The target is Structural protein 3.

Target sequence: MAKNNVVKAQGTDLYFIDPDTHVVMNAGCITSLSGIDTSIDQIETTCLNETARSYVAGLATPGTATFSINTNPQDPVHIRLLELKNAGVSLDWAVGWSDGTSAPTAVLDSSGEYDFDVPADRSWLLFEGYMNSFSFEFAQNAVVTSSIGIQVSGEPVLIPKSTS

Starting minibinder sequence: SPKFIDVVILVPEENVEGRRRVLELAKKAEGFMDLPPGDDNNYVILIKLKYEEEGKEILARLERIVEEYGLRLLHVEAVN

Here is the predicted structure of the unmutated complex.
Amino acid sequence: MAKNNVVKAQGTDLYFIDPDTHVVMNAGCITSLSGIDTSIDQIETTCLNETARSYVAGLATPGTATFSINTNPQDPVHIRLLELKNAGVSLDWAVGWSDGTSAPTAVLDSSGEYDFDVPADRSWLLFEGYMNSFSFEFAQNAVVTSSIGIQVSGEPVLIPKSTS
Amino acid sequence: SPKFIDVVILVPEENVEGRRRVLELAKKAEGFMDLPPGDDNNYVILIKLKYEEEGKEILARLERIVEEYGLRLLHVEAVN
């Protein structure tokens, strides 16, 4: 098996907050987005910087976002995701765009709930939801990709990168 | 309709016979991956079964092995 060194290249990342430990975990680099309805109408996604165009499209379908990620099944994060999916737990999610590389943190808000605190040097899409599907596929030479479906609840929040 | 059934089984490192029984069935699947133990000392066995009579029969047999050997059935999902 050969590991591809570009698996962790700068890109769009999907994060969640573990509801038990309150640790921010990186579910993986998003390789594609599809299938969520979005009310975020002014965001022109352009990839390369083209990621902006892509991630708006991922919110276009009612109630469900689908994310494709490269998966390491031995990574405790992915085992934890499967545990949380099977528990049906609603999670806080953050998509970090490829216009930055910083990771978010979890902070305790005034109501006693942990929420994301996102860096200003990256654009973010924040939403809440539970996983309603989690499938995997065996790619060449044991590389695994996963398709994660998330039923979004409430209103997603877009936080553009600060241009100071 | 679904095309596959995705299954993930955790097998404690010391449970040699449980692992053997799972792998015998996994080899009949559409595909599988048997990963060495991580920090929790469990093998991670990923199995993709066809969503049809034979694949469902294999799933039922896997479920019985999981119960018999005290393994952990981490994930089962019908997928496209």
């Amino acid at each position: 098996m050969a590991k591809n060194n570009v698996v962790k290249a700068q890109g769009t990342d999907l994060y969640f907050i573990d509801p038990d430990t309150h640790v921010v975990m990186n579910a993986g680099c998003i390789t594609s987005l599809s299938g969520i309805d979005t009310s975020i109408d002014q965001i022109e996604t352009t990839c390369l910087n083209e990621t902006a165009r892509s991630y708006v499209a991922g919110l276009a379908t009612p109630g469900t976002a689908t994310f494709s990620i490269n998966t390491n099944p031995q990574d405790p994060v992915h085992i934890r995701l499967l545990e949380l999916k099977n528990a049906g737990v609603s999670l806080d999610w953050a998509v970090g765009w490829s216009d930055g590389t910083s990771a978010p943190t979890a902070v305790l808000d005034s109501s006693g709930e942990y929420d994301f605190d996102v860096p200003a040097d990256r654009s973010w899409l924040l939403f809440e939801g539970y996983m309603n599907s989690f499938s995997f596929e065996f790619a060449q030479n044991a590389v695994v990709t996963s398709s994660i479906g998330i039923q979004v609840s409430g209103e997603p929040v877009l936080i553009p990168k600060s241009t100071s | 309709s679904p095309k596959f059934i995705d299954v993930v089984i955790l097998v404690p490192e010391e449970n040699v016979e449980g692992r053997r029984r799972v792998l015998e069935l996994a080899k009949k699947a559409e595909g599988f991956m048997d990963l060495p133990p991580g920090d929790d000392n469990n093998y991670v066995i990923l199995i993709k079964l066809k969503y049809e009579e034979e694949g469902k029969e294999i799933l039922a047999r896997l479920e019985r092995i999981v119960e018999e050997y005290g393994l952990r059935l981490l994930h089962v999902e019908a997928v496209n």

All structures and binding outcomes here are computed predictions rather than measurements.

## Variant 1: position 79

With V to T at binder position 79, the interface is predicted to bind about as well as in the starting design. V79, on the binder's fourth strand, rests against target S135, and the similarly shaped threonine does the same. The starting design remains the parent, meaning the best design so far and the basis of the next variant.

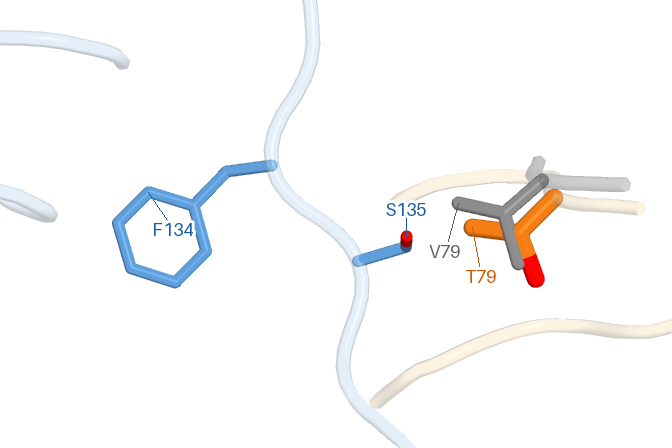
V to T at position 79 beside target F134 and S135, with the old side chain in gray, the new one in orange and target residues in blue. In every panel, a dashed line is a polar contact in that particular model; the text follows the consensus of the predictions, so the two can differ.

## Variant 2: position 47

The interaction made by the variant with I to Y at position 47 loses predicted strength against the parent. Binder I47, on the third strand, only grazes target F136, and the variant cannot be placed reliably on the target. So faint a contact does not explain the loss, though the larger ring may disturb the binder's own packing. I47 stays.

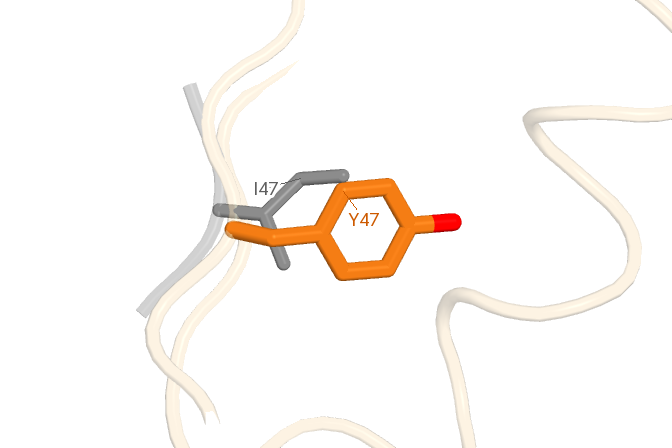
I to Y at position 47, with no target residue near enough to be drawn.

## Variant 3: position 6

Consider D to V at position 6. It is predicted to hurt binding severely. In the parent, D6 on the first strand lies against target F136 and hydrogen-bonds to its backbone. The variant has no dependable bound structure, but a valine side chain cannot make that bond, which is a likely cause. D6 is kept.

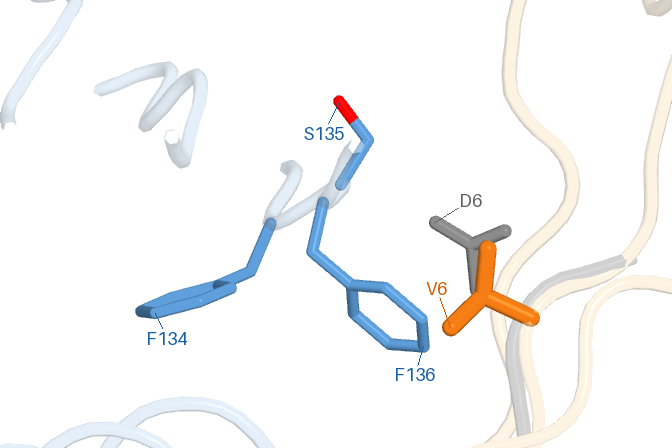
D to V at position 6, laid onto the parent's pose, with target F134, S135 and F136.

## Variant 4: position 77

In terms of predicted binding, E to N at position 77 is a step backward from the parent. Binder E77, on the fourth strand, forms a salt bridge with target K85, contacts S133 and F134, and hydrogen-bonds to the F134 backbone. The variant's placement is uncertain. Asparagine is shorter and neutral, so it probably cannot serve both the lysine and the backbone. E77 stays.

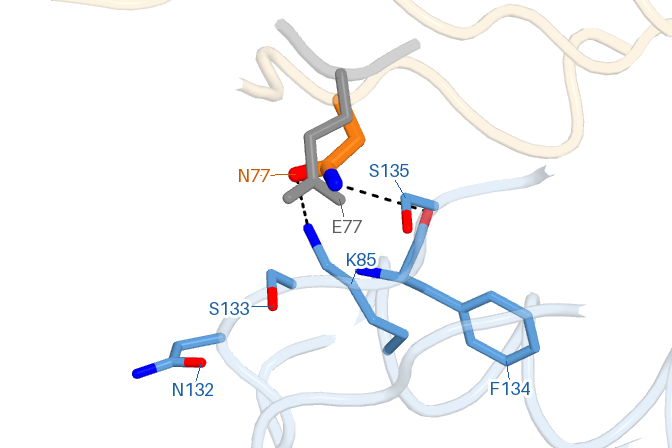
E to N at position 77, with target K85 and N132 through S135.

## Variant 5: position 79

V to S at position 79 has a roughly neutral influence on modelled binding. The parent's valine sits against target S135, whereas the smaller serine hardly reaches it. Together with the threonine result, this suggests that the contact contributes little. The parent keeps V79.

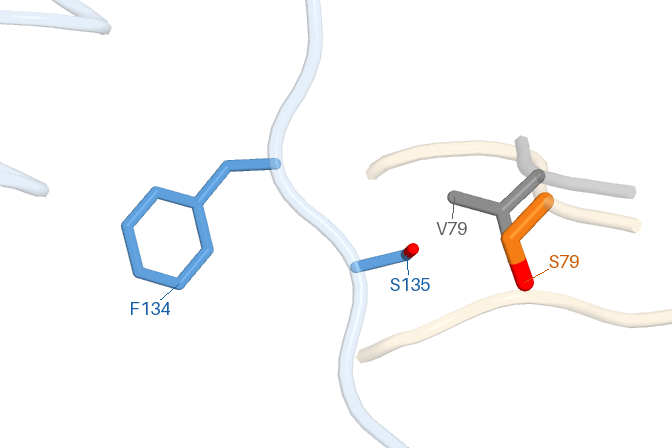
V to S at position 79, with target F134 and S135.

## Variant 6: position 77

The expectation is that E to T at position 77 weakens binding greatly. No trustworthy complex emerges, but threonine lacks the charge that pairs with target K85 and probably the reach to the F134 backbone. Both short, neutral replacements lose ground, which points to a need for length, charge or both. E77 is retained.

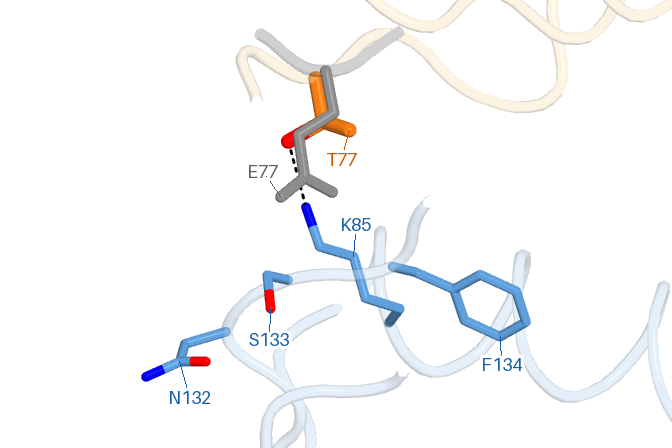
E to T at position 77, with target K85, N132, S133 and F134.

## Variant 7: position 74

With L to F at position 74, the interface is predicted to bind worse. Binder L74, on the fourth strand, nestles among I79, L82 and E83 of a target helix, while its backbone hydrogen-bonds to target N86. The variant's binding position is unresolved. Phenylalanine is also hydrophobic, so the trouble may be fitting a broad, rigid ring into this spot. L74 stays.

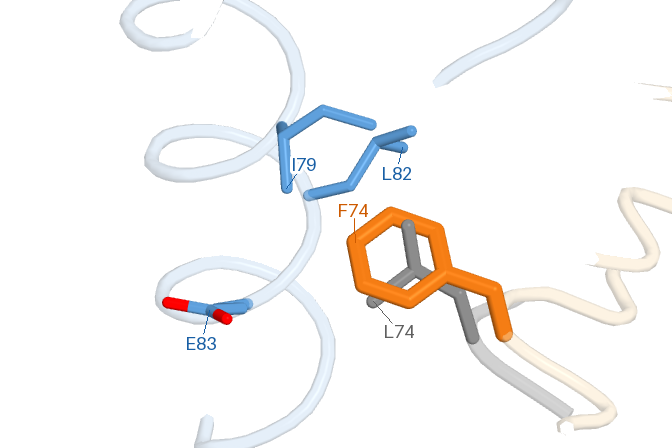
L to F at position 74, with target I79, L82 and E83.

## Variant 8: positions 6, 31 and 75

With D to N at position 6, G to Q at position 31 and H to Y at position 75, the computed interaction loses strength against the parent. Beforehand, binder D6 bonds to the backbone of target F136, and binder G31 skims target F138. Binder H75 leans on target L82 and K85 and bonds to the F134 backbone. Either hydrogen bond could be disturbed, but the new contacts are uncertain and no single replacement can be blamed. None is kept.

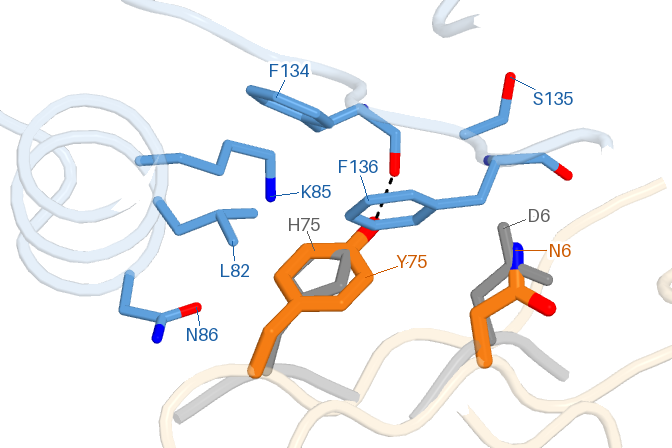
H to Y at position 75 and D to N at position 6, with target L82, K85, N86 and F134 through F136.

## Variant 9: positions 36, 46 and 77

Take P to D at position 36, L to I at position 46 and E to K at position 77. Together they are predicted to hurt binding badly, and no reliable complex results. In the parent, loop residue P36 touches target Q74 and bonds to it through the backbone, while binder L46 fits against target P73, F136 and F138. A lysine at 77 could repel target K85, although the other replacements may also matter. The parent stands.

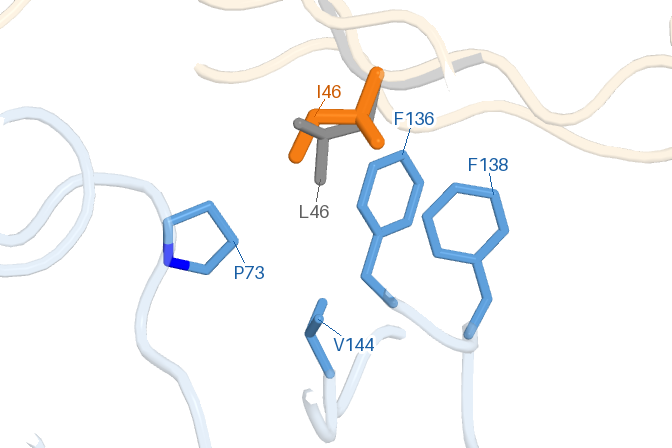
L to I at position 46, laid onto the parent's pose, with target P73, F136, F138 and V144.

## Variant 10: position 35

In terms of predicted binding, L to V at position 35 is an improvement over the parent. On the binder's second strand, either residue contacts target P73 and Q74. The differences lie elsewhere: binder V44 now meets target I79, binder K48 gains a salt bridge with target E137, and binder P36 no longer rests on Q74. Valine is compact and well suited to strands, and may let the sheet settle differently against the target. This variant becomes the parent.

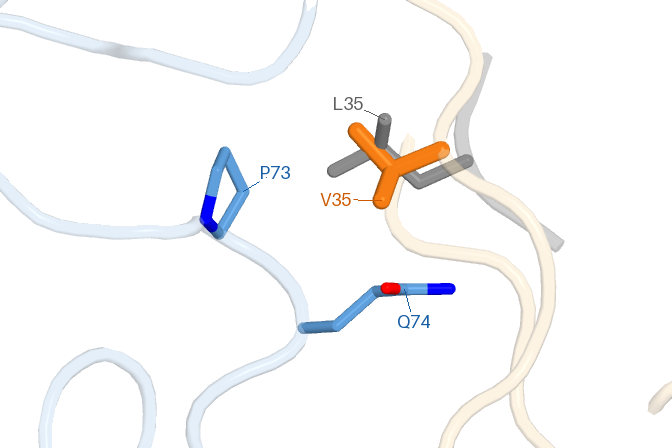
L to V at position 35, with target P73 and Q74.

## Variant 11: position 48

K to R at position 48 strongly disfavors modelled binding. Binder K48, on the third strand, hydrogen-bonds to the backbone of target F136 and pairs with E137. Arginine keeps the charge, yet the variant finds no convincing placement. Its wide, flat guanidinium group may not fit where lysine's small amino group does. K48 stays.

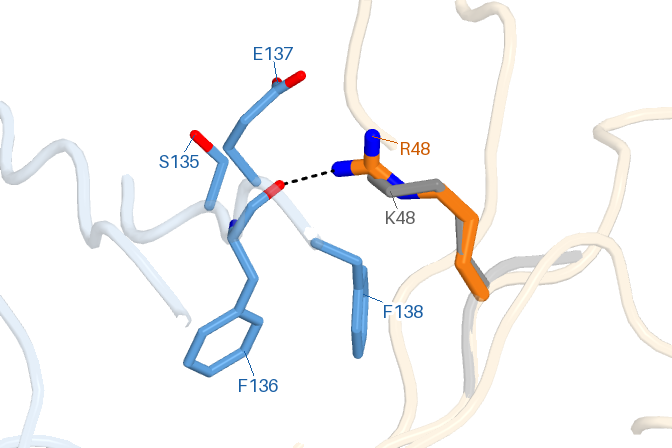
K to R at position 48, with target S135 through F138.

## Variant 12: positions 35, 72 and 75

V to L at position 35, R to K at position 72 and H to D at position 75 are together expected to weaken binding. Binder L35 still meets target P73 and Q74. Binder K72 keeps arginine's salt bridge with target E83 but not its packing. Binder D75, like H75 in this parent, contacts target L82 and bonds to N86, but trades the F134 backbone bond for a salt bridge with K85.

Elsewhere, binder V8 parts from target F136, and binder K48 loses its bridge to target E137. Undoing the favorable V35 plausibly contributes, but the effects are not separated. The parent is unchanged.

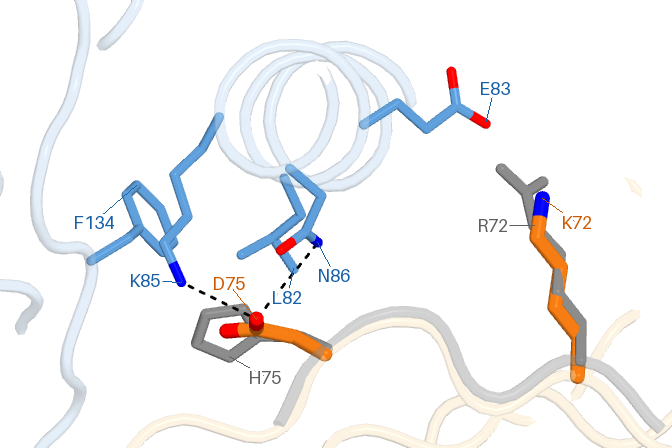
H to D at position 75 and R to K at position 72, with target L82, E83, K85, N86 and F134.

## Variant 13: position 44

With V to K at position 44, the interface is predicted to bind far worse. Binder V44, on the third strand, presses against target I79, whereas lysine only brushes P73 and I79. The salt bridge from binder K48 to target E137 also disappears. A long, charged side chain is probably costly on this nonpolar patch, where nothing compensates it for shedding water. V44 is kept.

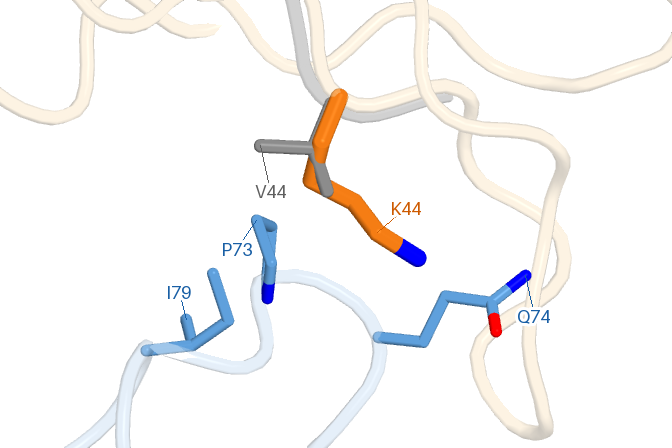
V to K at position 44, with target P73, Q74 and I79.

## Variant 14: positions 32, 47 and 72

With F to M at position 32, I to E at position 47 and R to M at position 72, the interaction loses much of its predicted strength. The parent's F32 and I47 lie at the fringe of target F138, with I47 also near F136, while its R72 pairs with target E83. The new arrangement is uncertain. Methionine cannot form that salt bridge, and the other replacements might unsettle the binder's fold. All three are dropped.

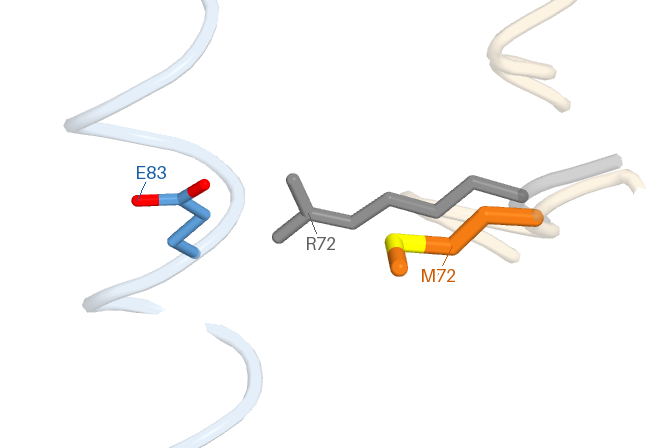
R to M at position 72, laid onto the parent's pose, with target E83.

## Variant 15: positions 38, 40 and 75

Consider G to E at position 38, D to N at position 40 and H to D at position 75. The combination is predicted to help binding. In the parent's loop, G38 scarcely reaches target Q74 and D40 has no steady partner. Now E38 lies against Q74 and N40 hydrogen-bonds to it, as do the backbones of binder V35 and N42. Binder D75 keeps target L82 and N86, gives up the F134 backbone bond, and gains packing and a salt bridge with K85.

Meanwhile, binder V44 shifts from target I79 to P73, and binder K48 loses its bridge to target E137. Closer engagement of Q74 and the new charge pair may outweigh the losses, but no replacement earns the credit alone. All three enter the new parent.

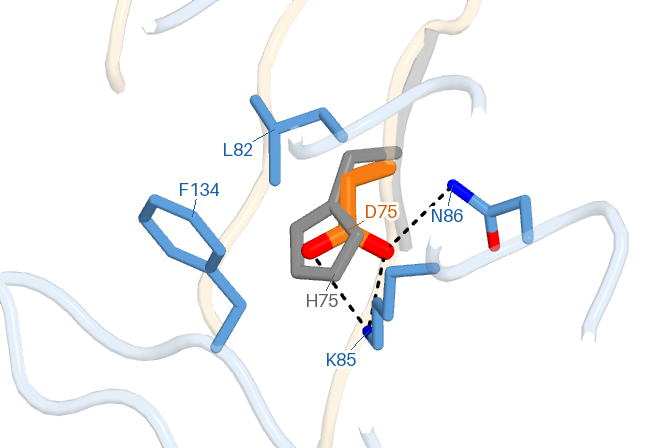
H to D at position 75, with target L82, K85, N86 and F134.

## Variant 16: positions 32, 38 and 75

For predicted binding, combining F to M at position 32, E to G at position 38 and D to N at position 75 is a step backward. Binder residue 32 stays marginal to target F138, and binder G38 exchanges packing against target Q74 for a backbone hydrogen bond. Binder N75 still touches target L82 and now hydrogen-bonds to K85 and the F134 backbone, but loses the salt bridge and the N86 bond.

Binder E77 gains contact with target F134, while binder L74 leaves target I79. The missing charge pair and loop packing are plausible causes, though neither is isolated. The parent stands.

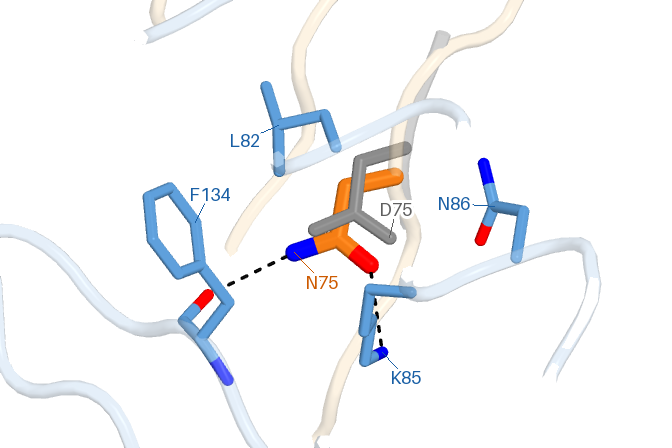
D to N at position 75, with target L82, K85, N86 and F134.

## Variant 17: position 42

N to F at position 42, on the binder's third strand, favors predicted binding. Its backbone hydrogen bond to target Q74 persists, and the ring adds contact with target I79. Binder N40 also gains a bond to the Q74 backbone. Covering the nonpolar I79 with a hydrophobic side chain is a likely source of the gain. F42 is carried forward.

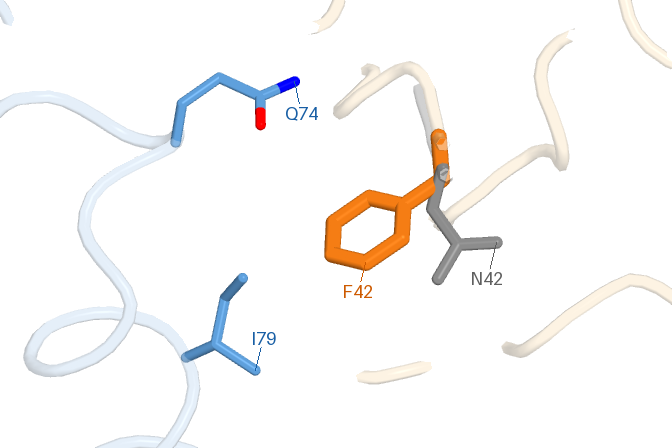
N to F at position 42, with target Q74 and I79.

## What the predictions favor

Variant 17 is the best design overall, with a confidently modelled interface and far better predicted binding than the start. It carries V35, E38, N40, F42 and D75.

Final sequence: SPKFIDVVILVPEENVEGRRRVLELAKKAEGFMDVPPEDNNFYVILIKLKYEEEGKEILARLERIVEEYGLRLLDVEAVN

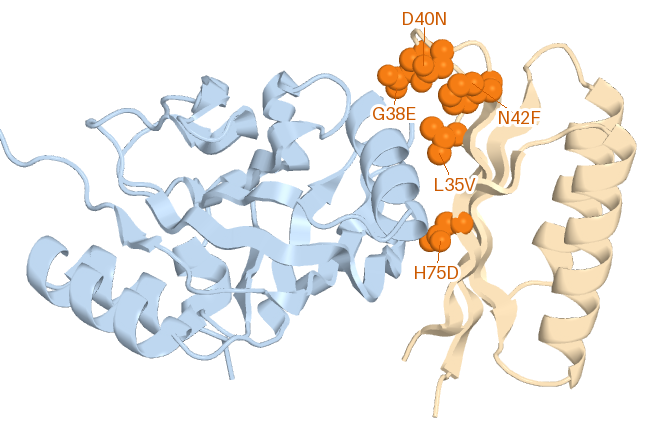
The whole final complex, with the target in pale blue, the binder in pale orange and side chains that differ from the start as orange spheres.

Along the target strand from S133 to F138, the predictions favor polar side chains that reach the backbone: binder D6 and K48 for target F136, and binder E77 for target F134. Beside them, hydrophobic binder V8, M33 and L46 cover the surface around target F136 and F138, though none is varied alone. Binder position 79 tolerates valine, threonine or serine.

At the target helix, the favored design sets binder F42 and L74 against target I79, with L74 also on L82. It matches charges too, with acidic binder D75 and E77 facing target K85 and binder R72 facing target E83. Around target P73 and Q74, the predictions favor compact valines at binder positions 35 and 44, and a loop that engages Q74. The support for E38, N40 and D75 applies to them as a group.

The predictions argue against valine at binder position 6, lysine at 44, tyrosine at 47 and short neutral residues at 77. Even the conservative-looking arginine at 48 and phenylalanine at 74 are disfavored, which suggests that this target needs a matching shape as well as matching charge or hydrophobicity.